Designing a minibinder against a PPOX class F420-dependent enzyme

The target is an enzyme from Actinomycetes, of the PPOX class that uses the cofactor F420. Its sequence, which may cover just one domain, is: MNALAHERYVLFTTFKKNGQPVSSPVWIAGLPEGNLGFTTEAGSWKVKRLKRNDAAALQPCNSRGKVLPGSEPTPATAYVAYPGSPDFAAVTEAIGGKYGFQFTAIRAGQELLRRIQRRPAEQCVVVVSTEEPAAG

The starting binder has 93 residues: SKFKKVAKKIIKKLSDYLKNKKKSNEDDVVDEIEKILKKYNLDPEDYGIIMFVLLAKFGLKLKNVLLRLVDFVKKKFKNHDQFSQFFSDKKKD

Structure prediction before any mutation:
Amino acid sequence: MNALAHERYVLFTTFKKNGQPVSSPVWIAGLPEGNLGFTTEAGSWKVKRLKRNDAAALQPCNSRGKVLPGSEPTPATAYVAYPGSPDFAAVTEAIGGKYGFQFTAIRAGQELLRRIQRRPAEQCVVVVSTEEPAAG
Amino acid sequence: SKFKKVAKKIIKKLSDYLKNKKKSNEDDVVDEIEKILKKYNLDPEDYGIIMFVLLAKFGLKLKNVLLRLVDFVKKKFKNHDQFSQFFSDKKKD
């Protein structure tokens, strides 16, 4: 299992067209084949960036995106998967298993909010593959 | 616990507002709750759970107040993409 799968948050980095990094903390879970995954919205900018350029990076962080002292970024590639795919089911299950009732409550809240706002909001998942961390 | 304390404070203020809605100012109750949310600096998932509890408990009765509070939380994280992981909005570019 990838060691990053045990972190509560990782700073997930994608890259703009001009090469500038954009980072945000995300929940993260391990997948059976050793990849990682998290859920996000299909309309998010990280999804748009990954469709153009699958380069990514992960680094342990706190809930505000402050990286863990002494940690290093891990280079990665990532792709997006949508509802109805095996990857969507696998990542959703892994996140739900790791974060428990917090995931369930947030999903229920998202559904209630969707009904009140009467706006479509589509979920997807990001599957992340890492190489081993750079040797020190 | 910090989470339970915050949730109880907000529920009480919204319950009091709902009981006296015709005599109460919506802007004042929103401002009070925003101050509470700023003061305690909760994690993103705690904000999500609080919003779920409030939506489930007060829903359509306090739709406008709750939507303003959701907007406040989304704006708090506008420089980070982390909130889109938990809540959706029209922040498409």
């Amino acid at each position: 299992m990838n060691a990053l799968a045990h972190e509560r948050y990782v700073l997930f980095t994608t890259f703009k067209k001009n090469g500038q990094p954009v980072s945000s903390p995300v929940w993260i879970a391990g997948l059976p084949e050793g990849n990682l995954g998290f859920t996000t919205e299909a309309g998010s900018w990280k999804v748009k960036r990954l469709k153009r350029n699958d380069a990514a990076a992960l680094q342990p962080c706190n809930s505000r995106g402050k990286v863990l002292p002494g940690s290093e970024p891990t280079p990665a590639t990532a792709y997006v998967a949508y509802p109805g795919s095996p990857d969507f089911a696998a990542v959703t299950e892994a996140i739900g298993g790791k974060y428990g009732f917090q995931f369930t409550a947030i999903r229920a809240g998202q559904e209630l909010l969707r009904r009140i706002q009467r706006r479509p909001a589509e979920q997807c998942v990001v599957v992340v593959s890492t190489e081993e961390p750079a040797a020190g | 616990s910090k989470f339970k304390k915050v949730a109880k404070k907000i529920i009480k203020k919204l319950s009091d507002y709902l009981k006296n809605k015709k005599k109460s100012n919506e802007d004042d109750v929103v401002d009070e709750i925003e101050k509470i949310l700023k003061k305690y600096n909760l994690d993103p998932e705690d904000y999500g759970i609080i919003m779920f509890v409030l939506l489930a408990k007060f829903g359509l009765k306090l739709k406008n107040v709750l939507l303003r509070l959701v907007d406040f939380v989304k704006k708090k994280f506008k420089n980070h993409d982390q909130f889109s992981q938990f809540f959706s909005d029209k922040k498409k570019d």

The site on the target takes in a helical stretch from Phe101 to Gln117, strands around Pro25 and Thr40, helical Trp45 and Lys46, and loops bearing Arg8, Tyr9, Trp27, Ser63 and Arg64. All structures and effects here come from comparing computed models of the complex, and none is measured. Every mutation is in the binder and is judged against the baseline, the best design so far.

1. With Phe52→Ile, Gln82→Phe and Asp93→Tyr, the binder is predicted to bind far less strongly. In the baseline, Phe52 in helix 3 lies against the target's Ala105, Ala108, Gly109 and Leu112, while loop residues Gln82 and Asp93 meet the target's Pro25 and Trp45. The mutant cannot be placed reliably, so the loss cannot be traced to any one change. The baseline stays.

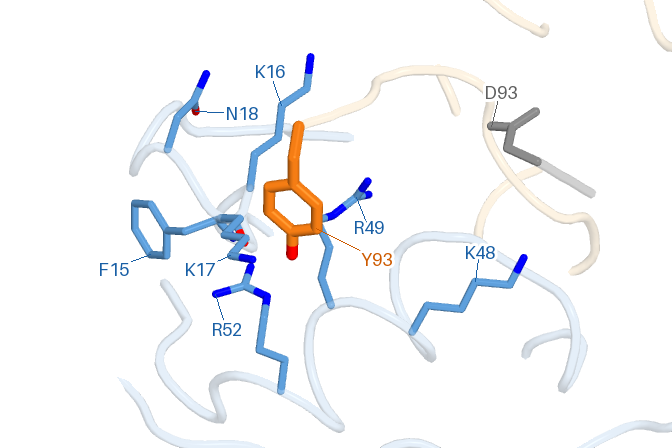
Asp93→Tyr, laid onto the earlier pose near the target's Lys16, Lys48 and Arg49, with the old side chain gray, the new one orange and target residues blue. In every panel, a dashed line is a polar contact in that particular model; a bond that most other predictions lack is treated as absent in the text.

2. Following Lys90→Glu, the modelled complex is about equally stable. The loop lysine sits near a like charge, the target's Arg119. Glutamate instead forms a salt bridge with the target's Lys46 and hydrogen bonds to the backbone there. The chemistry looks favorable, yet brings no clear gain, and Lys90 stays.

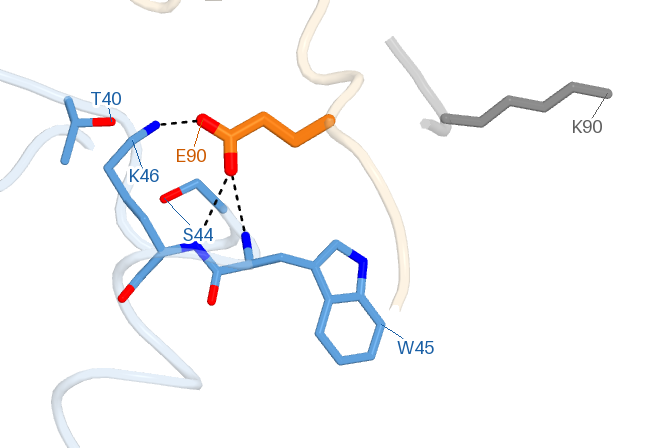
Lys90→Glu by the target's Ser44, Trp45 and Lys46, with the old binder laid onto the new pose.

3. With Gln85→Tyr, the binder is expected to bind more avidly. The loop glutamine touches the target's Val26 and hydrogen bonds to its Trp27 backbone, whereas tyrosine bonds through its own backbone to the target's Gln110. The binder's Glu45 gains a hydrogen bond to that tryptophan, and its Lys90 escapes the like charge. The larger residue may help by reseating the loop. This mutant becomes the baseline.

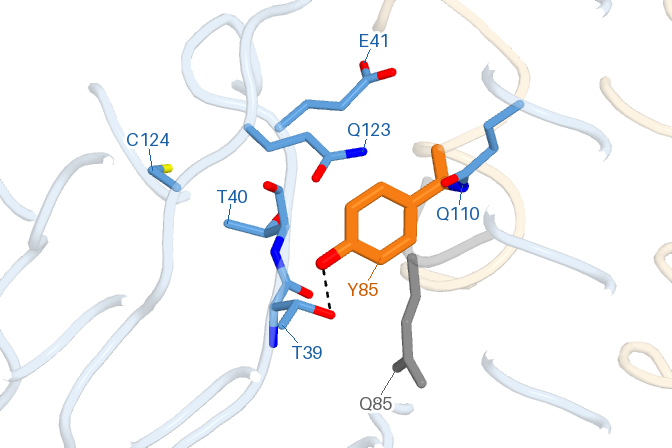
Gln85→Tyr near the target's Thr40, Glu41 and Gln110, with the old binder laid onto the new pose.

4. Under Asp89→Glu, predicted affinity holds steady. Neither acid keeps a lasting contact from this loop position. The binder's Tyr85 loses its bond to the target's Gln110 at no evident cost, so that bond alone probably does not explain the previous gain. The baseline is unchanged.

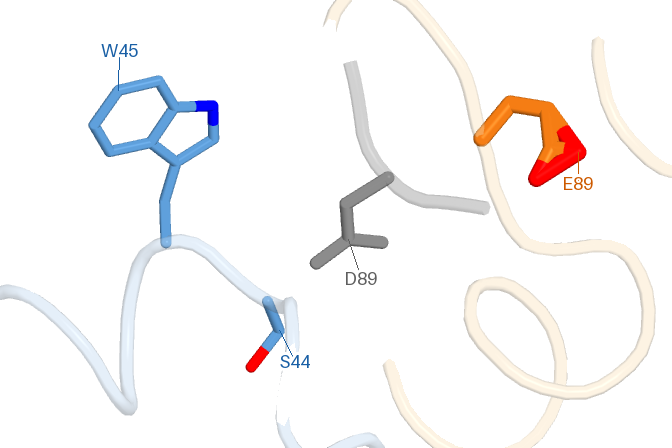
Asp89→Glu near the target's Ser44 and Trp45.

5. Together, Phe52→Tyr, Val70→Met and Phe86→Ser make the binder a predicted inferior to the baseline. Tyr52 keeps the old ring's partners, and Met70 in helix 4 still meets the target's Leu113. In the loop, however, Phe86 covers the target's Ile106, Gly109 and Gln110, and small, polar serine lets go of them. Lost nonpolar burial is a plausible cause, though not isolated here. None is kept.

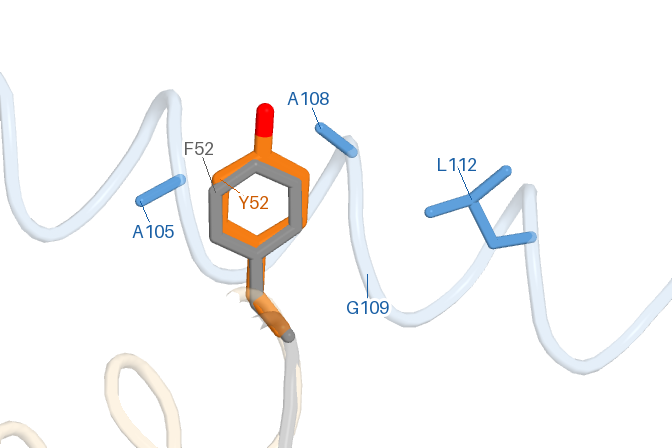
Phe52→Tyr against the target's Ala105, Ala108, Gly109 and Leu112.

6. Given Gln82→Ile, Lys91→Ile and Lys92→Pro, the binder should bind more strongly, by prediction. These loop positions make little or no contact in the baseline. Now Ile82 rests on the target's Trp27, Ile91 on its Val22 and Pro92 on its Trp45, and the isoleucines add backbone hydrogen bonds to the target's Gln110 and Arg49. Nonpolar side chains plausibly suit these surfaces better than long polar ones. The credit is shared, and all three enter the baseline.

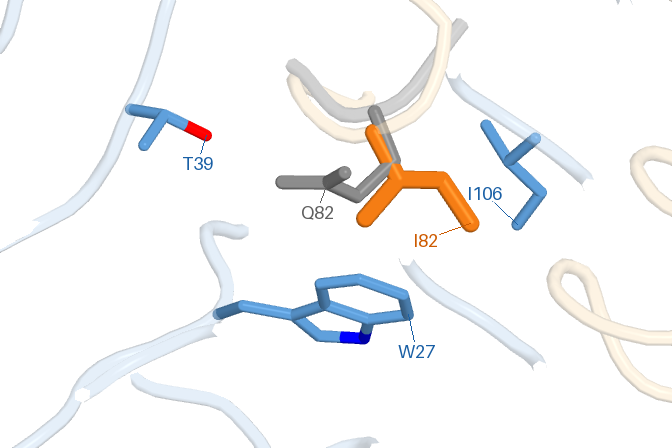
Gln82→Ile beside the target's Trp27, Thr39 and Ile106.

7. After Phe52→Ala, Leu60→Glu and Asp89→Glu, the computed complex is more stable. Ala52 only grazes the target helix that the ring covered, and Glu60, also in helix 3, loosens leucine's hold on the target's Ile116. Asp89 has by now acquired contacts, including a salt bridge to the target's Arg49, which Glu89 gives up. Elsewhere, the binder's Lys63 bonds to the target's Ile116 backbone, and its Ile91 reaches the target's Trp45. Less bulk may let the helices settle differently, but the contacts do not readily explain the gain. All three are carried forward.

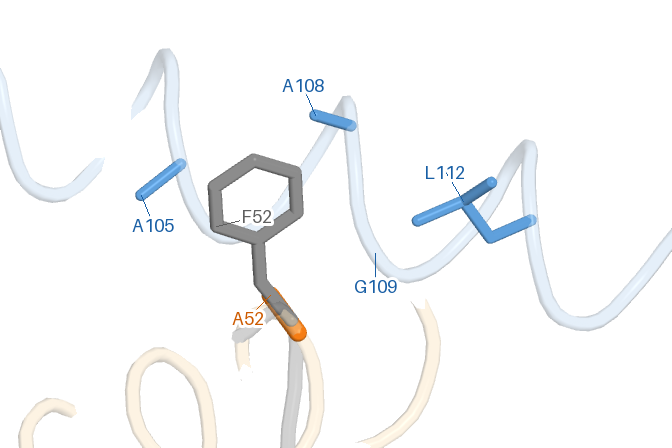
Phe52→Ala facing the target's Ala105, Gly109 and Leu112.

8. With Asp43→Glu, the binder is expected to bind much as before. The loop aspartate only brushes the target's Ser63 and Arg64, while the longer glutamate hydrogen bonds to that serine. Such a bond may merely replace one to water. Asp43 stays.

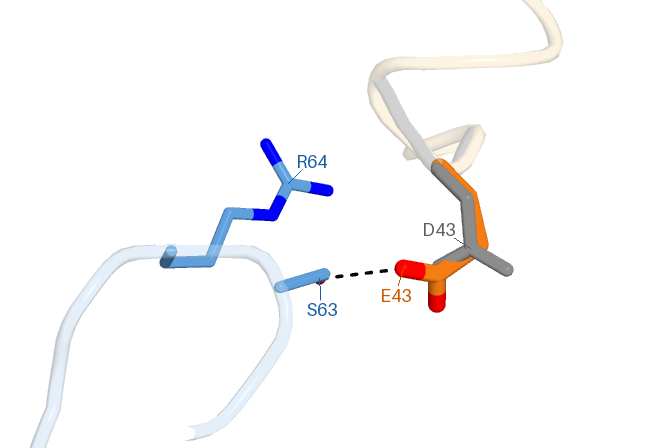
Asp43→Glu beside the target's Ser63 and Arg64.

9. Under Gly48→Ser, Tyr85→Pro and Pro92→Lys, predicted affinity goes down. Ser48 in helix 3 presses closer to the target's Ile106, and Lys92 lies along its Trp45. Pro85 meets the target's Ile106 and Gln110 but loses tyrosine's contact with its Leu113. The binder's Ser84 and Ile91 also lose their respective holds on the target's Glu41 and Trp45. Proline's constrained backbone may distort the loop, although any of the changes could contribute. The baseline stands.

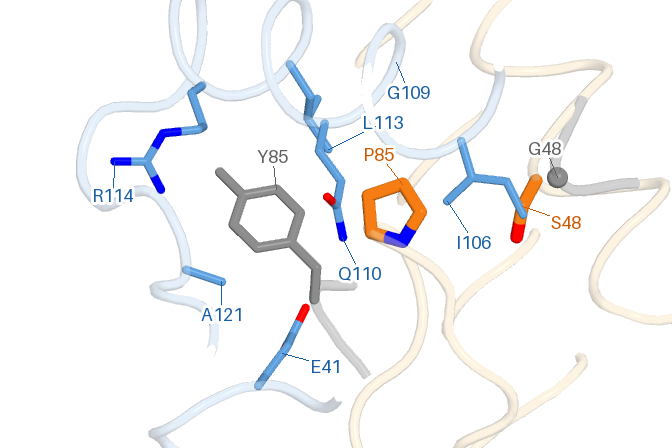
Tyr85→Pro and Gly48→Ser near the target's Ile106, Gln110 and Leu113.

10. For binding, His80→Leu presumably leaves the binder inferior to the baseline in these models. The loop histidine lies against the target's Tyr9 and Pro25 and hydrogen bonds to its Ser63 backbone. Leucine keeps only the proline contact, and the binder's Leu42, Asn79 and Ser84 lose hydrogen bonds too. A flat ring that can also donate a hydrogen bond seems to suit this spot, so His80 stays.

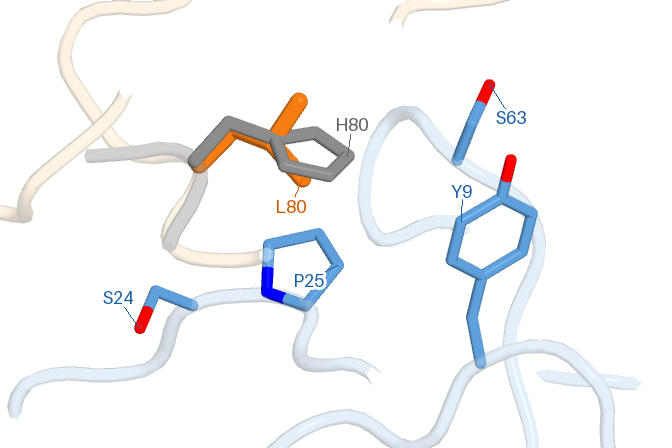
His80→Leu among the target's Tyr9, Pro25 and Ser63.

11. If the binder carries Lys90→Asn, it is predicted to bind less strongly. Lysine has no lasting partner in this baseline, and asparagine just skims the target's Trp45, which the binder's Ile91 now leaves. Since glutamate was tolerated earlier, a disturbed loop seems likelier than a need for positive charge. The mutation is dropped.

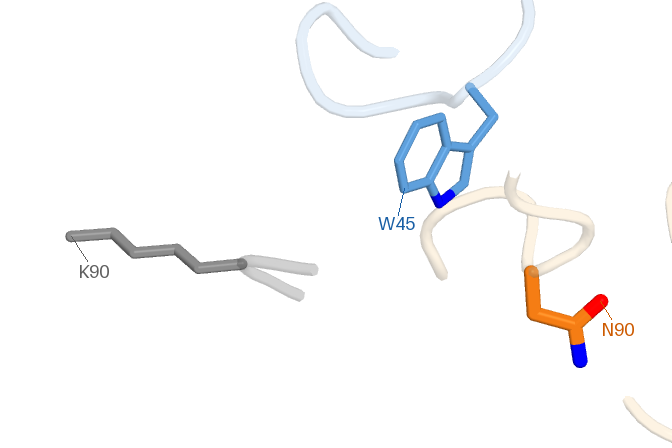
Lys90→Asn near the target's Trp45, with the old binder laid onto the new pose.

12. Following Ser84→Asn, Tyr85→Asp and Ile91→Tyr, the modelled complex is less stable. Asn84 loses serine's hydrogen bond to the target's Glu41 backbone. Asp85 abandons the target's Gln110 and Leu113 and lies against that same glutamate, where like charges may repel. Tyr91 moves from the target's Trp45 to its Val22 and Arg49. These loop effects cannot be separated, and none of the changes is kept.

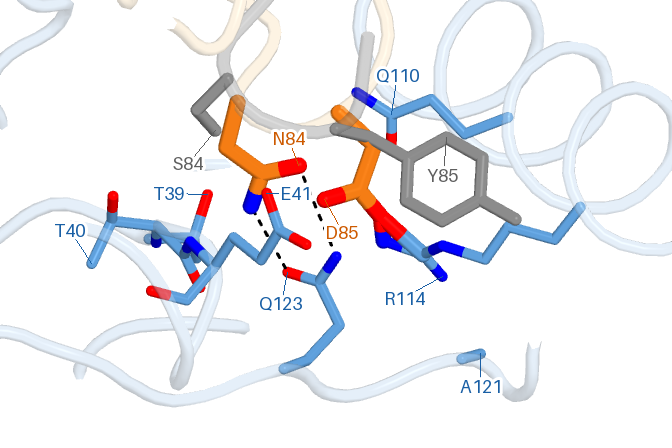
Tyr85→Asp and Ser84→Asn near the target's Thr40, Glu41 and Gln110.

13. With Leu55→Val, Asn79→His and His80→Phe, the binder is expected to bind less avidly. Val55 in helix 3 retains the target's Leu112 and Leu113. In the loop, His79 loses asparagine's backbone hydrogen bond to the target's Ser24. Phe80 still fits against the target's Tyr9 and Pro25, but its ring cannot hydrogen bond to the Ser63 backbone. As with leucine at 80, nonpolar contact seems a poor substitute, though the other changes may share the blame. The baseline remains.

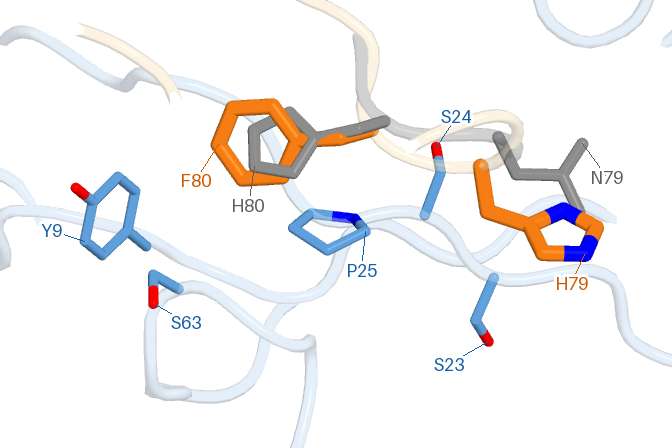
His80→Phe and Asn79→His near the target's Tyr9, Ser24, Pro25 and Ser63.

14. Under Ser84→Gly, computed affinity falls. Serine's hydroxyl bonds to the target's Glu41 backbone, while glycine has no side chain to offer and makes the loop more flexible. Asparagine also missed this bond, which suggests that a short hydroxyl side chain is the right fit. Ser84 stays.

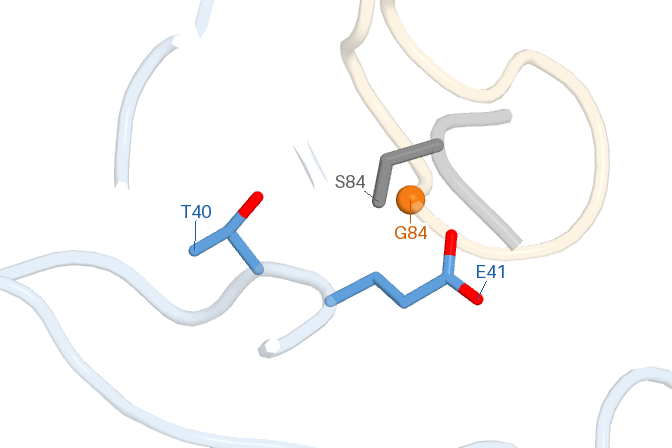
Ser84→Gly beside the target's Thr40 and Glu41.

15. Tyr47→Leu puts the binder on par with the baseline in predicted binding. Neither side chain keeps contact with the target from this position in helix 3. The binder's Asn41 and Asp43 gain polar contacts with the target's Arg64, to no clear benefit. Tyr47 is retained.

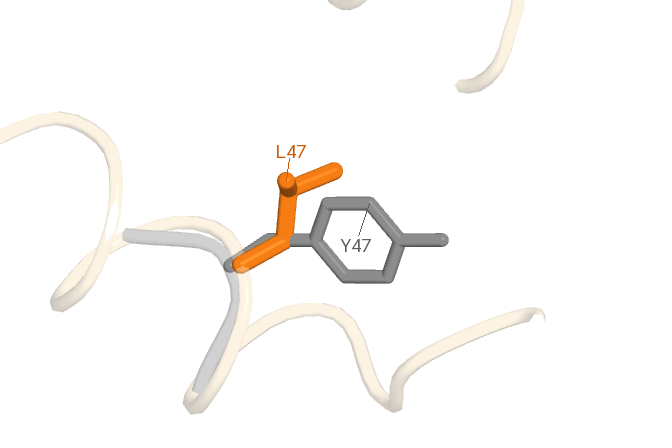
Tyr47→Leu, with no target residue close enough to be drawn.

16. If Asp43→Tyr is introduced, the binder is predicted to bind less strongly. Tyrosine leans on the target's Arg8, leaving aspartate's place near its Ser63 and Arg64. The binder's Leu42 and Asn79 lose backbone hydrogen bonds, and its Val70 parts from the target's Leu113. Since glutamate was tolerated, added bulk or lost negative charge may be responsible. Asp43 stays.

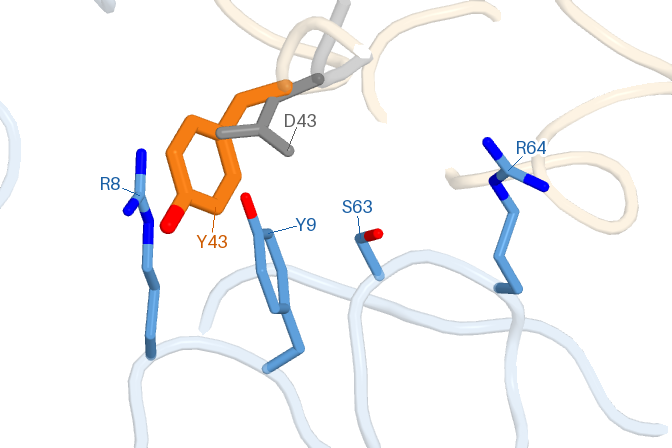
Asp43→Tyr among the target's Arg8, Tyr9, Ser63 and Arg64.

The best design overall is mutant 7, which carries Phe52→Ala, Leu60→Glu, Gln82→Ile, Tyr in place of Gln85, Asp89→Glu, Lys91→Ile and Lys92→Pro. It has a confidently modelled interface and is predicted to bind far more strongly than the start. Its sequence is: SKFKKVAKKIIKKLSDYLKNKKKSNEDDVVDEIEKILKKYNLDPEDYGIIMAVLLAKFGEKLKNVLLRLVDFVKKKFKNHDIFSYFFSEKIPD

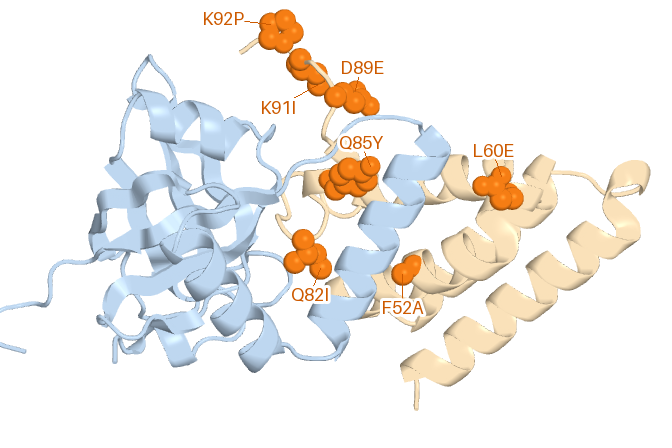
The whole final complex, with the target pale blue, the binder pale orange and side chains that differ from the start as orange spheres.

The predictions favor a binder whose long terminal loop combines precise hydrogen bonds with nonpolar contact. Single mutations give the clearest support to His80 by the target's Tyr9, Pro25 and Ser63, Ser84 at its Glu41 backbone, and Tyr85 over its Gln110 and Leu113. Grouped mutations suggest nonpolar side chains at binder positions 82, 86 and 91, facing the target's Trp27, Leu113 and Trp45. The final model also pairs the binder's Glu45 and Asp81 with the target's Arg8 and Lys46, and sets its Ile49, Leu55 and Val70 against the target's helical stretch, where position 52 needs no large ring.

The models disfavor leucine at binder position 80, glycine at 84, asparagine at 90 and tyrosine at 43. Less certainly, they warn against proline or aspartate at 85 and serine at 86. An extra salt bridge or hydrogen bond is no guarantee of better predicted binding, and is not worth unsettling the loop's existing anchors.